Designing a minibinder for a bacterial HxlR-type helix-turn-helix protein

How can a small helical protein grip a surface that mixes lysines and arginines with tyrosine rings and small polar groups? Such side chains interact well with water, and a binder must compensate for whatever water it displaces. The target here is a bacterial HTH hxlR-type domain-containing protein.

Target sequence: MRRYANSTSFKRSNCAVACTLDLIGDKWTLLIIRDMFFGKTRYKEFQDSEEGIPTNILTNRLRKLESAGLVAKSPYQKNPVRYEYRLTEAGRSLGPILKSIINWAGEYIPGVRRPKASQTRTTG

Starting binder: MKKVELTEEEVKDLVIDNQDEAFELFDEVLEEAKENGIEDDDEIDAILYRATLAFAVRKYLKEQEQ

In silico complex, binder last:
């Protein structure tokens, strides 16, 4: 059984919303998760995203996600070693949250582009 | 006492090639920040920005010794 939060003491409170925001509520973490849902696995792929995540931030967020059990890293190259980063089962369970954000933003924020979440949609 | 200026791409490559050590450094920096009462994400990101640059310079210089 994987742990989603790594503490028996809470940063601010034991409220589920607060705990979730403490893990993923910054400006960058959900964008990295978005990119992983789109099949990106390598460090440069995340950095090449439209939002332009800085190196220090990306490194720290990948470290945090891996430590929390939402992301697993595995080597794909030796000498020097380089890692792929993939959502764990726990990380993939964030999918409905991300989908809700996309749907809400598409309705209430003018000009928002909606990324394709599935290839099974075929009709209007 | 060499003066080193790395491009953003060079910093990225040095971090990518040394991820385990970068994570280790970040653990240490974050533990120190916590001990000093720094918990704001923006402050932490700024501290890690400087640490990342210093890390990349150290790795660059170590490669030049080879």
């Amino acid at each position: 059984m994987r742990r989603y939060a790594n503490s028996t003491s809470f940063k601010r409170s034991n409220c589920a919303v607060a705990c979730t925001l403490d893990l993923i509520g910054d400006k960058w973490t959900l964008l990295i998760i978005r990119d992983m849902f789109f099949g990106k696995t390598r460090y440069k792929e995340f950095q090449d995203s439209e939002e332009g995540i800085p190196t220090n931030i990306l490194t720290n967020r990948l470290r945090k996600l891996e430590s929390a059990g939402l992301v697993a890293k595995s080597p794909y190259q030796k000498n020097p070693v380089r890692y792929e980063y993939r959502l764990t089962e726990a990380g993939r369970s964030l999918g409905p949250i991300l989908k809700s954000i996309i749907n809400w933003a598409g309705e209430y924020i003018p000009g928002v582009r909606r990324p394709k979440a599935s290839q099974t949609r075929t009709t209007g | 006492m060499k003066k080193v200026e790395l491009t953003e791409e060079e910093v990225k490559d040095l971090v990518i090639d040394n991820q385990d050590e970068a994570f280790e450094l970040f653990d240490e920096v974050l533990e120190e920040a916590k001990e000093n009462g720094i918990e704001d994400d923006d402050e932490i990101d700024a501290i890690l920005y400087r640490a990342t640059l210093a890390f990349a310079v150290r790795k660059y210089l170590k490669e030049q010794e080879q």

All structures and outcomes below come from computed models of the complex, not from measurements. Each candidate adds substitutions to the baseline, the best binder so far, and only a new baseline carries them forward.

1. Problem: What does Q19E+F23M+T52Y do in binder helices 2 and 3? Solution: Predicted affinity falls sharply. Glu19 trades glutamine's hydrogen bond to target Tyr85 for a salt bridge with Arg82. Where Phe23 lay against target Thr59, Leu62, Arg63 and Lys73, Met23 meets Tyr43. Tyr52 rests on target Thr55.

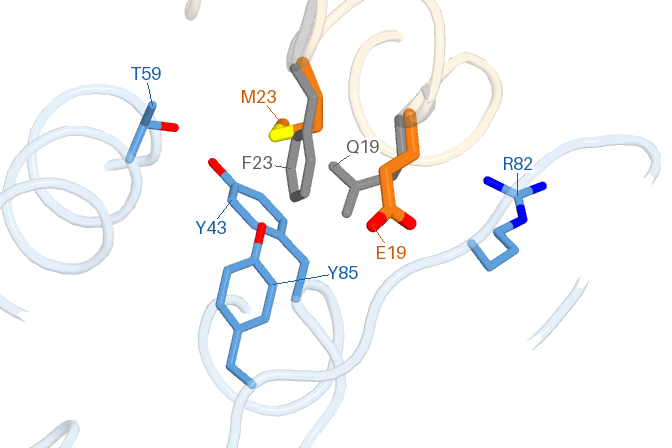
F23M and Q19E, with old side chains gray, new ones orange, and target Tyr43, Thr59, Arg82 and Tyr85 blue. The close-ups each come from a single predicted structure, whose polar contacts are dashed; the text counts only contacts that most of the models share.

2. Problem: What about Q19E+D41E+T52Y, which brings two glutamates and a ring? Solution: It scores far below the baseline. Gln19 originally touches target Tyr43, Tyr83 and Tyr85, but this candidate cannot be placed reliably, so its contacts offer no explanation.

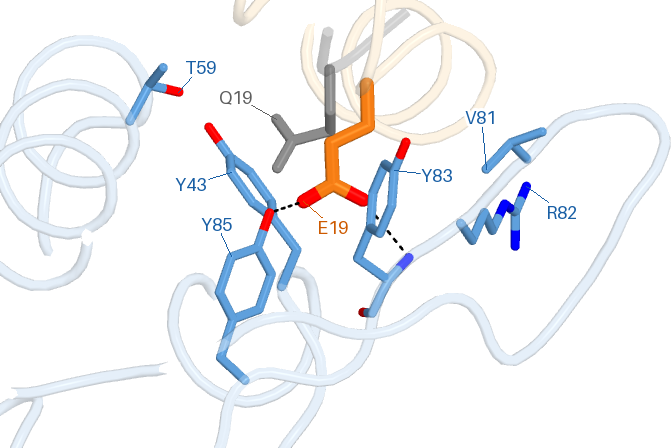
Q19E with target Tyr43, Arg82, Tyr83 and Tyr85.

3. Problem: How does D13E+L48H+Y49T fare in helices 1 and 3? Solution: It is predicted to be very damaging, and its position is uncertain. In the baseline, Asp13 pairs with target Lys44, while Leu48 and Tyr49 cover target Asn60 and Asn56. Histidine and threonine may provide poorer cover.

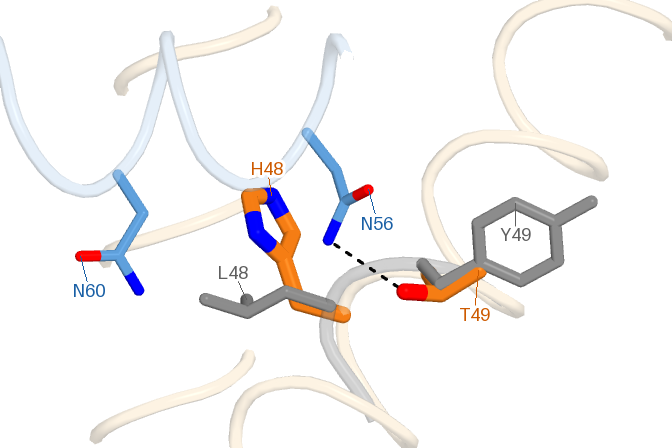
L48H and Y49T with target Asn56 and Asn60.

4. Problem: What follows from I16T+F23M+Y49K, one substitution per helix? Solution: Predicted affinity is lower. Thr16 hydrogen-bonds to target Gln47 but gives up isoleucine's packing against Tyr43 and Arg82. Met23 moves to target Tyr43, and Lys49 stays on target Asn56. The binder shifts, losing salt bridges to target Lys44 and Arg82.

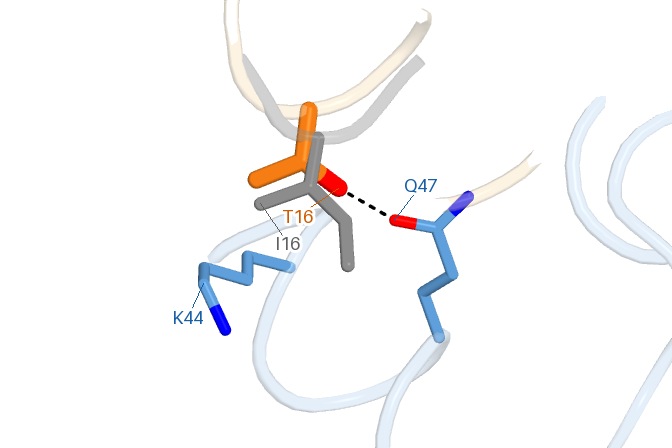
I16T with target Lys44 and Gln47.

5. Problem: What if I16A+F23M+F26M trims a side chain in helix 1 and replaces two rings in helix 2? Solution: This is predicted to destabilize the complex greatly. Ala16 no longer reaches target Arg82. Both methionines touch target Thr59, but the rings' contacts with Asn56, Asn60 and Leu62 disappear, suggesting a looser fit.

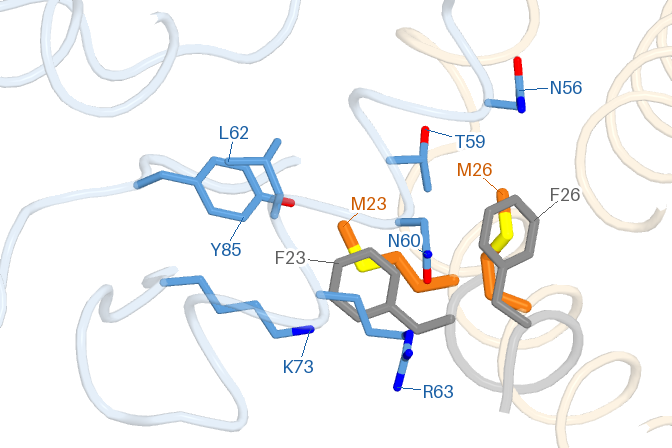
F23M and F26M with target Asn56, Thr59, Asn60 and Arg63.

6. Problem: How does K12N+D45Y+T52A, removing two charges, compare? Solution: It scores far lower, with no dependable placement. The baseline's Asp45 makes a salt bridge with target Arg61 and a backbone hydrogen bond with Asn56. Tyrosine cannot supply that charge, though the other substitutions may also matter.

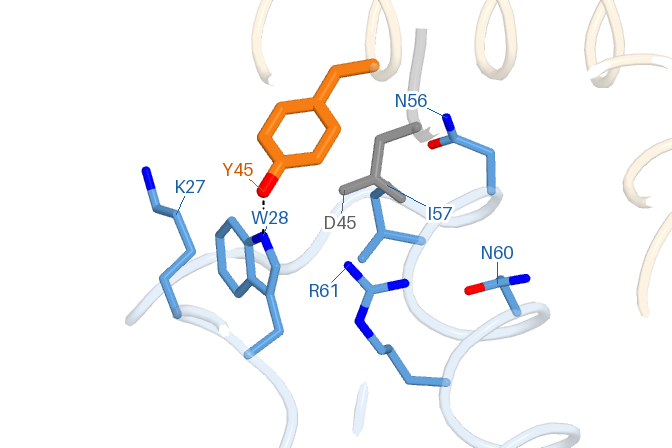
D45Y with target Asn56, Ile57, Asn60 and Arg61.

7. Problem: What happens with Q19E+F23M+F26M, all in helix 2? Solution: Predicted affinity drops steeply. The binder moves, bringing Glu19 to target Arg82 and Met23 to target Tyr43. Met26 retains only target Thr59 from the ring's contacts, and Asp13 loses target Lys44.

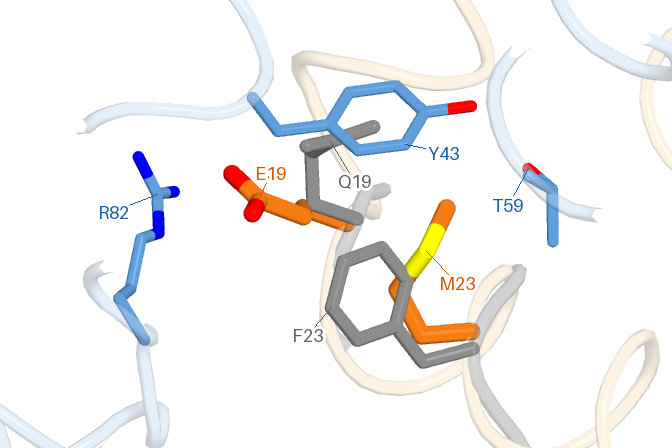
F23M and Q19E with target Tyr43, Thr59 and Arg82.

8. Problem: What does D41E+T52Y do by enlarging two helix 3 residues? Solution: It is predicted to be strongly damaging. Asp41 and Thr52 only graze the target beforehand, and the new arrangement is too uncertain to reveal a cause.

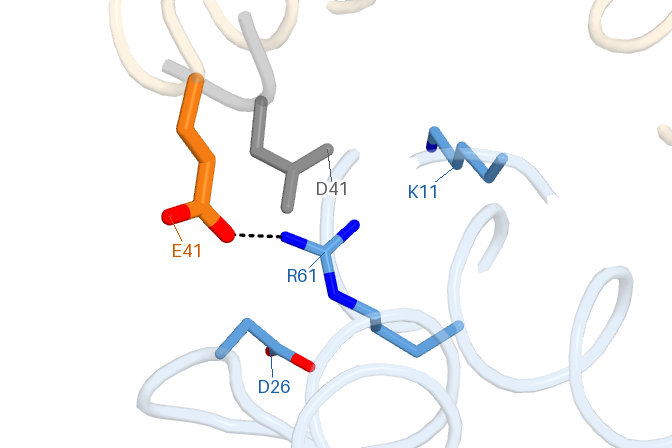
D41E with target Lys11, Asp26 and Arg61.

9. Problem: How does E9W+F23Q, adding one aromatic side chain and removing another, fare? Solution: Predicted affinity is much lower. Position 9 makes no lasting contact either way. Gln23 merely brushes target Lys73 and Tyr85, so the loss of phenylalanine's hydrophobic packing is a likely contributor.

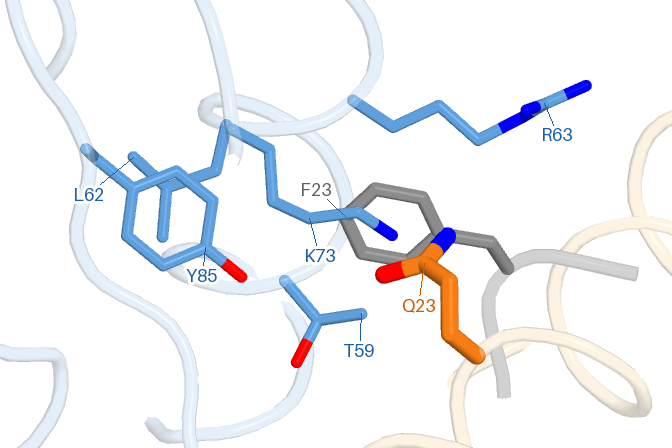
F23Q with target Thr59, Leu62, Arg63, Lys73 and Tyr85.

10. Problem: What does I16G+Q19E do where helices 1 and 2 meet? Solution: Predicted affinity rises, making this the new baseline. Gly16 surrenders isoleucine's packing, and the binder shifts: Glu19 lies against target Tyr43 and Arg82, Asp17 pairs with target Lys44, and Lys12 gains a backbone hydrogen bond with target Gln47. Removing bulk may permit this arrangement, but neither substitution is tested alone.

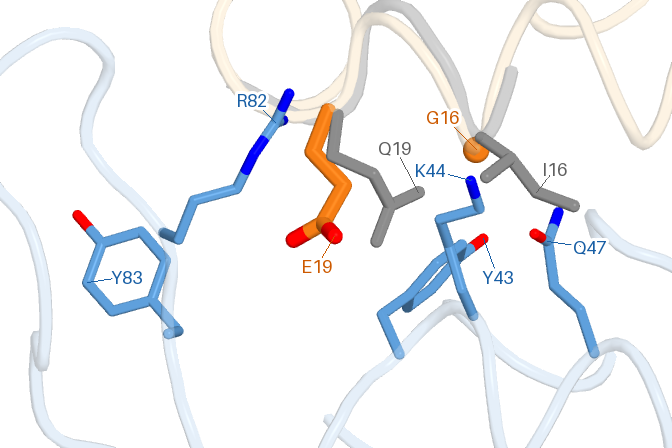
Q19E and I16G with target Tyr43, Lys44, Gln47 and Arg82.

11. Problem: What comes of D17Y+D41A+T52S, which removes acids from helices 1 and 3? Solution: It scores far below the baseline. Tyr17 touches target Lys44 without the former salt bridge, Ala41 loses the bridge to target Lys64, and Ser52 scarcely reaches target Thr55. Salt bridges gained elsewhere apparently do not compensate.

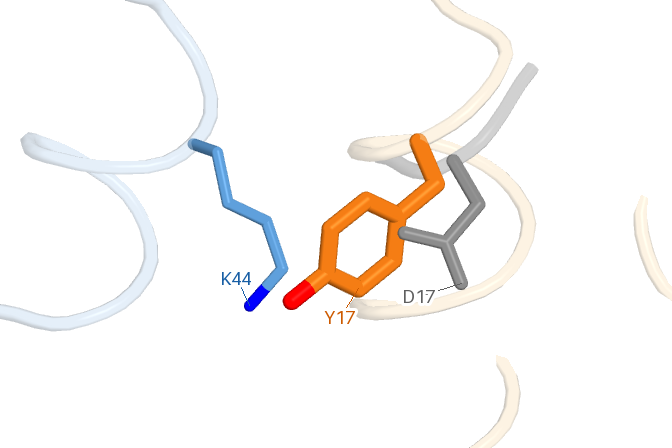
D17Y with target Lys44.

12. Problem: What if V15S+T52N makes helices 1 and 3 more polar? Solution: Predicted affinity falls a long way, and no reliable binding geometry emerges. Val15 and Thr52 both rest against target Thr55 in the baseline, so losing their methyl groups may weaken that packing.

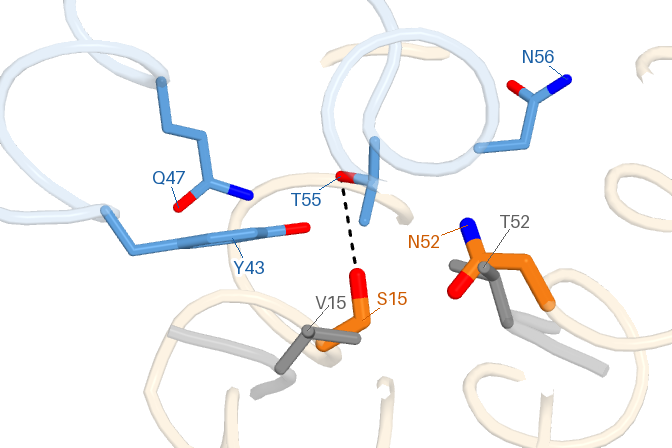
V15S and T52N with target Tyr43, Gln47, Thr55 and Asn56.

13. Problem: How does I44N+D45G affect helix 3? Solution: It is predicted to destabilize the complex severely, leaving the binder's position unresolved. The substitutions remove the isoleucine touching target Asn60 and the carboxylate paired with target Arg61. Glycine may also loosen the helix.

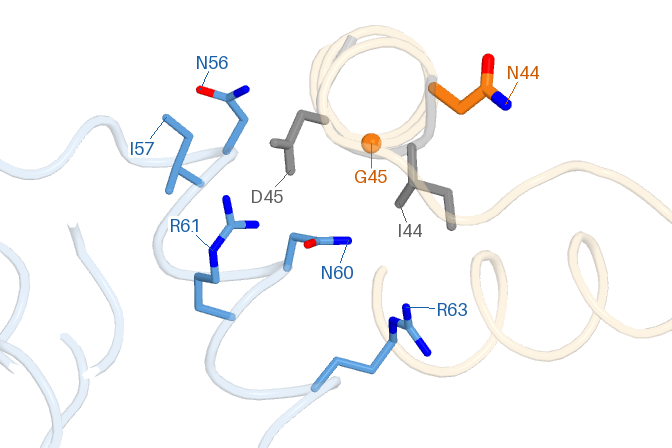
D45G and I44N with target Asn56, Ile57, Asn60 and Arg61.

14. Problem: What does a more positive binder, D17Q+E19V+F23K, give? Solution: Predicted affinity is far lower, with no trustworthy placement. Previously, Asp17 and Glu19 meet target Lys44 and Arg82, and Phe23 meets target Tyr43 and Tyr83. Removing acids and adding lysine plausibly conflicts with this basic patch.

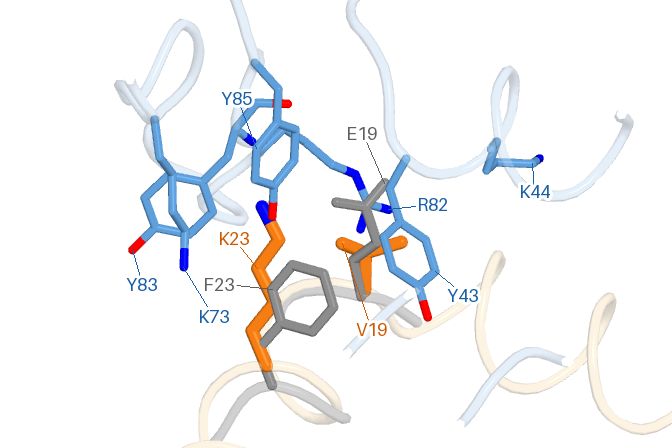
F23K and E19V, overlaid on the baseline's pose, with target Tyr43, Lys44, Arg82 and Tyr83.

15. Problem: What about F23V+L30K, along helix 2? Solution: This candidate scores far below the baseline. The shorter Val23 loses the ring's contacts with target Tyr43 and Tyr83. Lys30 hydrogen-bonds to target Asn60 in place of leucine's packing on Arg63, probably a poor exchange.

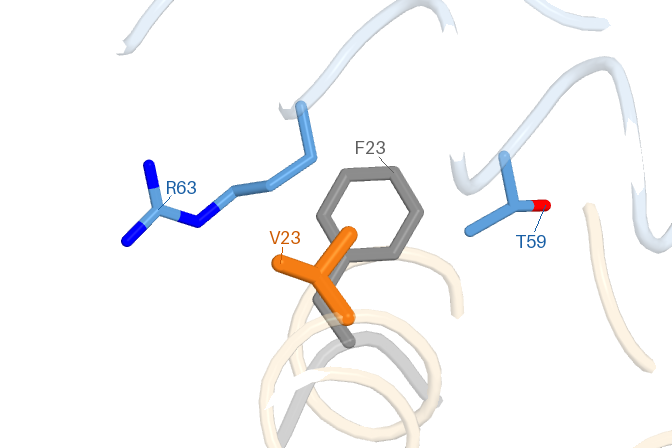
F23V with target Thr59 and Arg63.

16. Problem: How does E19I+E39D+Y49F compare? Solution: It is predicted to be highly damaging. Loop residue 39 makes no steady contact, and Phe49 keeps target Asn56. Ile19 touches target Tyr43 and Tyr83 but not Arg82, and the shifted binder loses its Asp17 bridge to target Lys44. Position 19 is the likeliest cause, though it is not isolated.

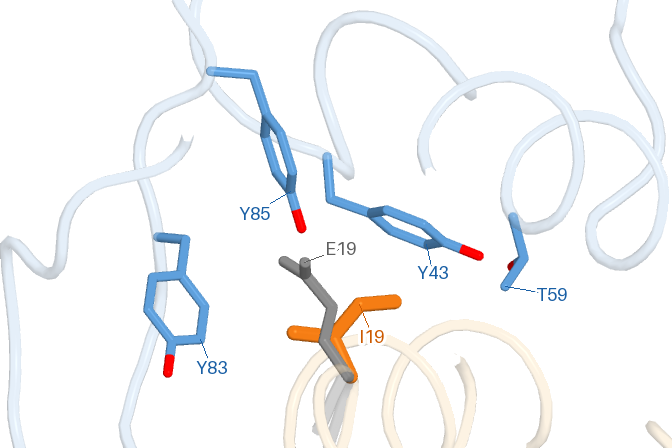
E19I with target Tyr43, Thr59, Tyr83 and Tyr85.

17. Problem: What does F23M+D41E+T52Y do in helices 2 and 3? Solution: It is predicted to stabilize the complex and becomes the baseline. The longer Glu41 bridges target Arg61 as well as Lys64. Tyr52 extends beyond target Thr55 to Asn56 and Thr59, hydrogen-bonding to the latter. Met23 keeps target Tyr43 and exchanges Tyr83 for Thr59. All three appear in earlier, lower-scoring candidates, so their value seems to depend on the surrounding sequence.

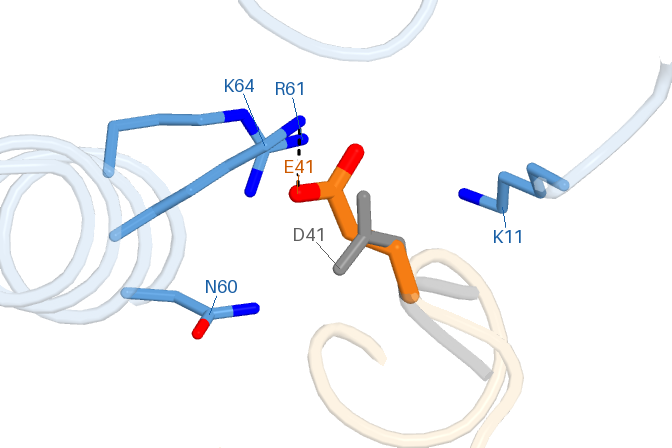
D41E with target Lys11, Asn60, Arg61 and Lys64.

18. Problem: What follows from G16D+F26A+E35R in helices 1 and 2? Solution: It scores above the baseline and replaces it. Where glycine made little contact, Asp16 lies against target Lys44 and forms a salt bridge and backbone hydrogen bond with Arg82. Ala26 largely gives up packing on target Thr59, Asn60 and Arg63, while Arg35 has no stable target partner. The new acid may outweigh the lost ring, but the effects are not separated.

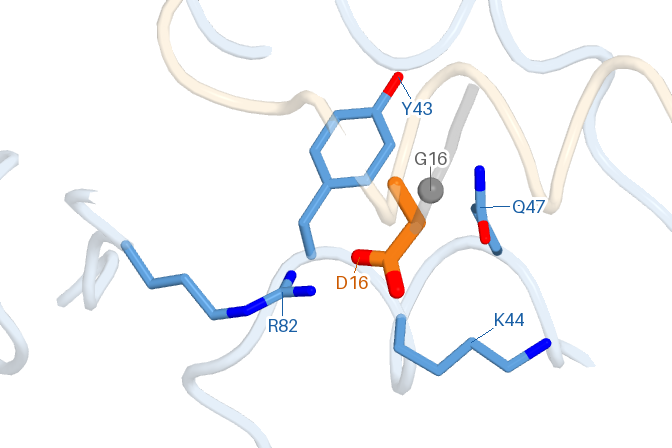
G16D with target Tyr43, Lys44, Gln47 and Arg82.

19. Problem: How does K12R+D16L+D45I fare in helices 1 and 3? Solution: Predicted affinity falls drastically, and the binder has no clear placement. Leucine and isoleucine cannot reproduce the salt bridges to target Arg82 and Arg61. Arg12 might also disturb lysine's hydrogen bonds with target Gln47 and Ile53.

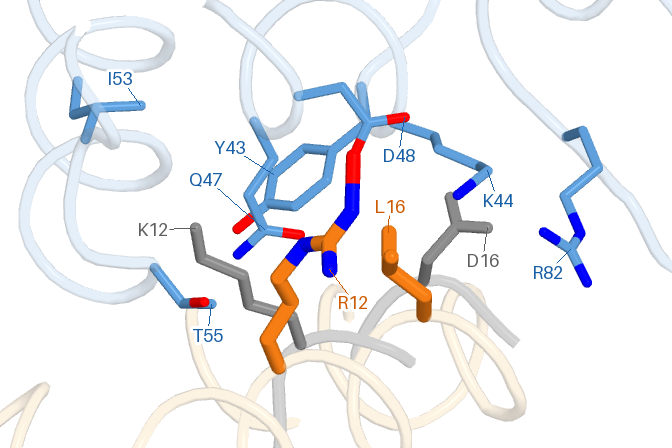
K12R and D16L with target Lys44, Gln47, Ile53 and Arg82.

The best design is candidate 18, whose predicted affinity is far higher than the starting binder's and whose interface is confidently modelled. Altogether it carries I16D+Q19E+F23M+F26A+E35R+D41E+T52Y.

Final binder: MKKVELTEEEVKDLVDDNEDEAMELADEVLEEAKRNGIEDEDEIDAILYRAYLAFAVRKYLKEQEQ

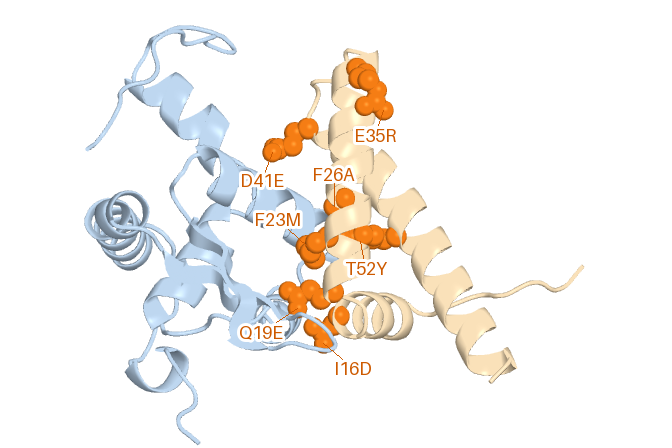
The final complex, with the target pale blue, the binder pale orange and side chains that differ from the start as orange spheres.

The predictions favor acids positioned to meet the target's basic residues. Binder Asp16 and Glu19 pair with target Arg82, Asp13 with target Lys44, and Asp27 with target Arg63. On helix 3, Glu41 bridges target Arg61 and Lys64 despite lying near target Asp26, while Asp45 engages target Asn56, Asn60 and Arg61.

Between these charges, the models favor hydrophobic and aromatic packing: binder Val15 and Met23 against target Tyr43, and binder Leu48, Tyr49 and Tyr52 over the target helix from Thr55 to Asn60. Binder Lys12 adds hydrogen bonds to target Gln47 and Ile53.

The predictions disfavor candidates that replace binder Asp45, make position 19 hydrophobic, or put a short or polar side chain at position 23. Each of these changes comes with others, so they are cautions rather than rules, and a substitution disfavored on one baseline can be worth revisiting once the binder sits differently.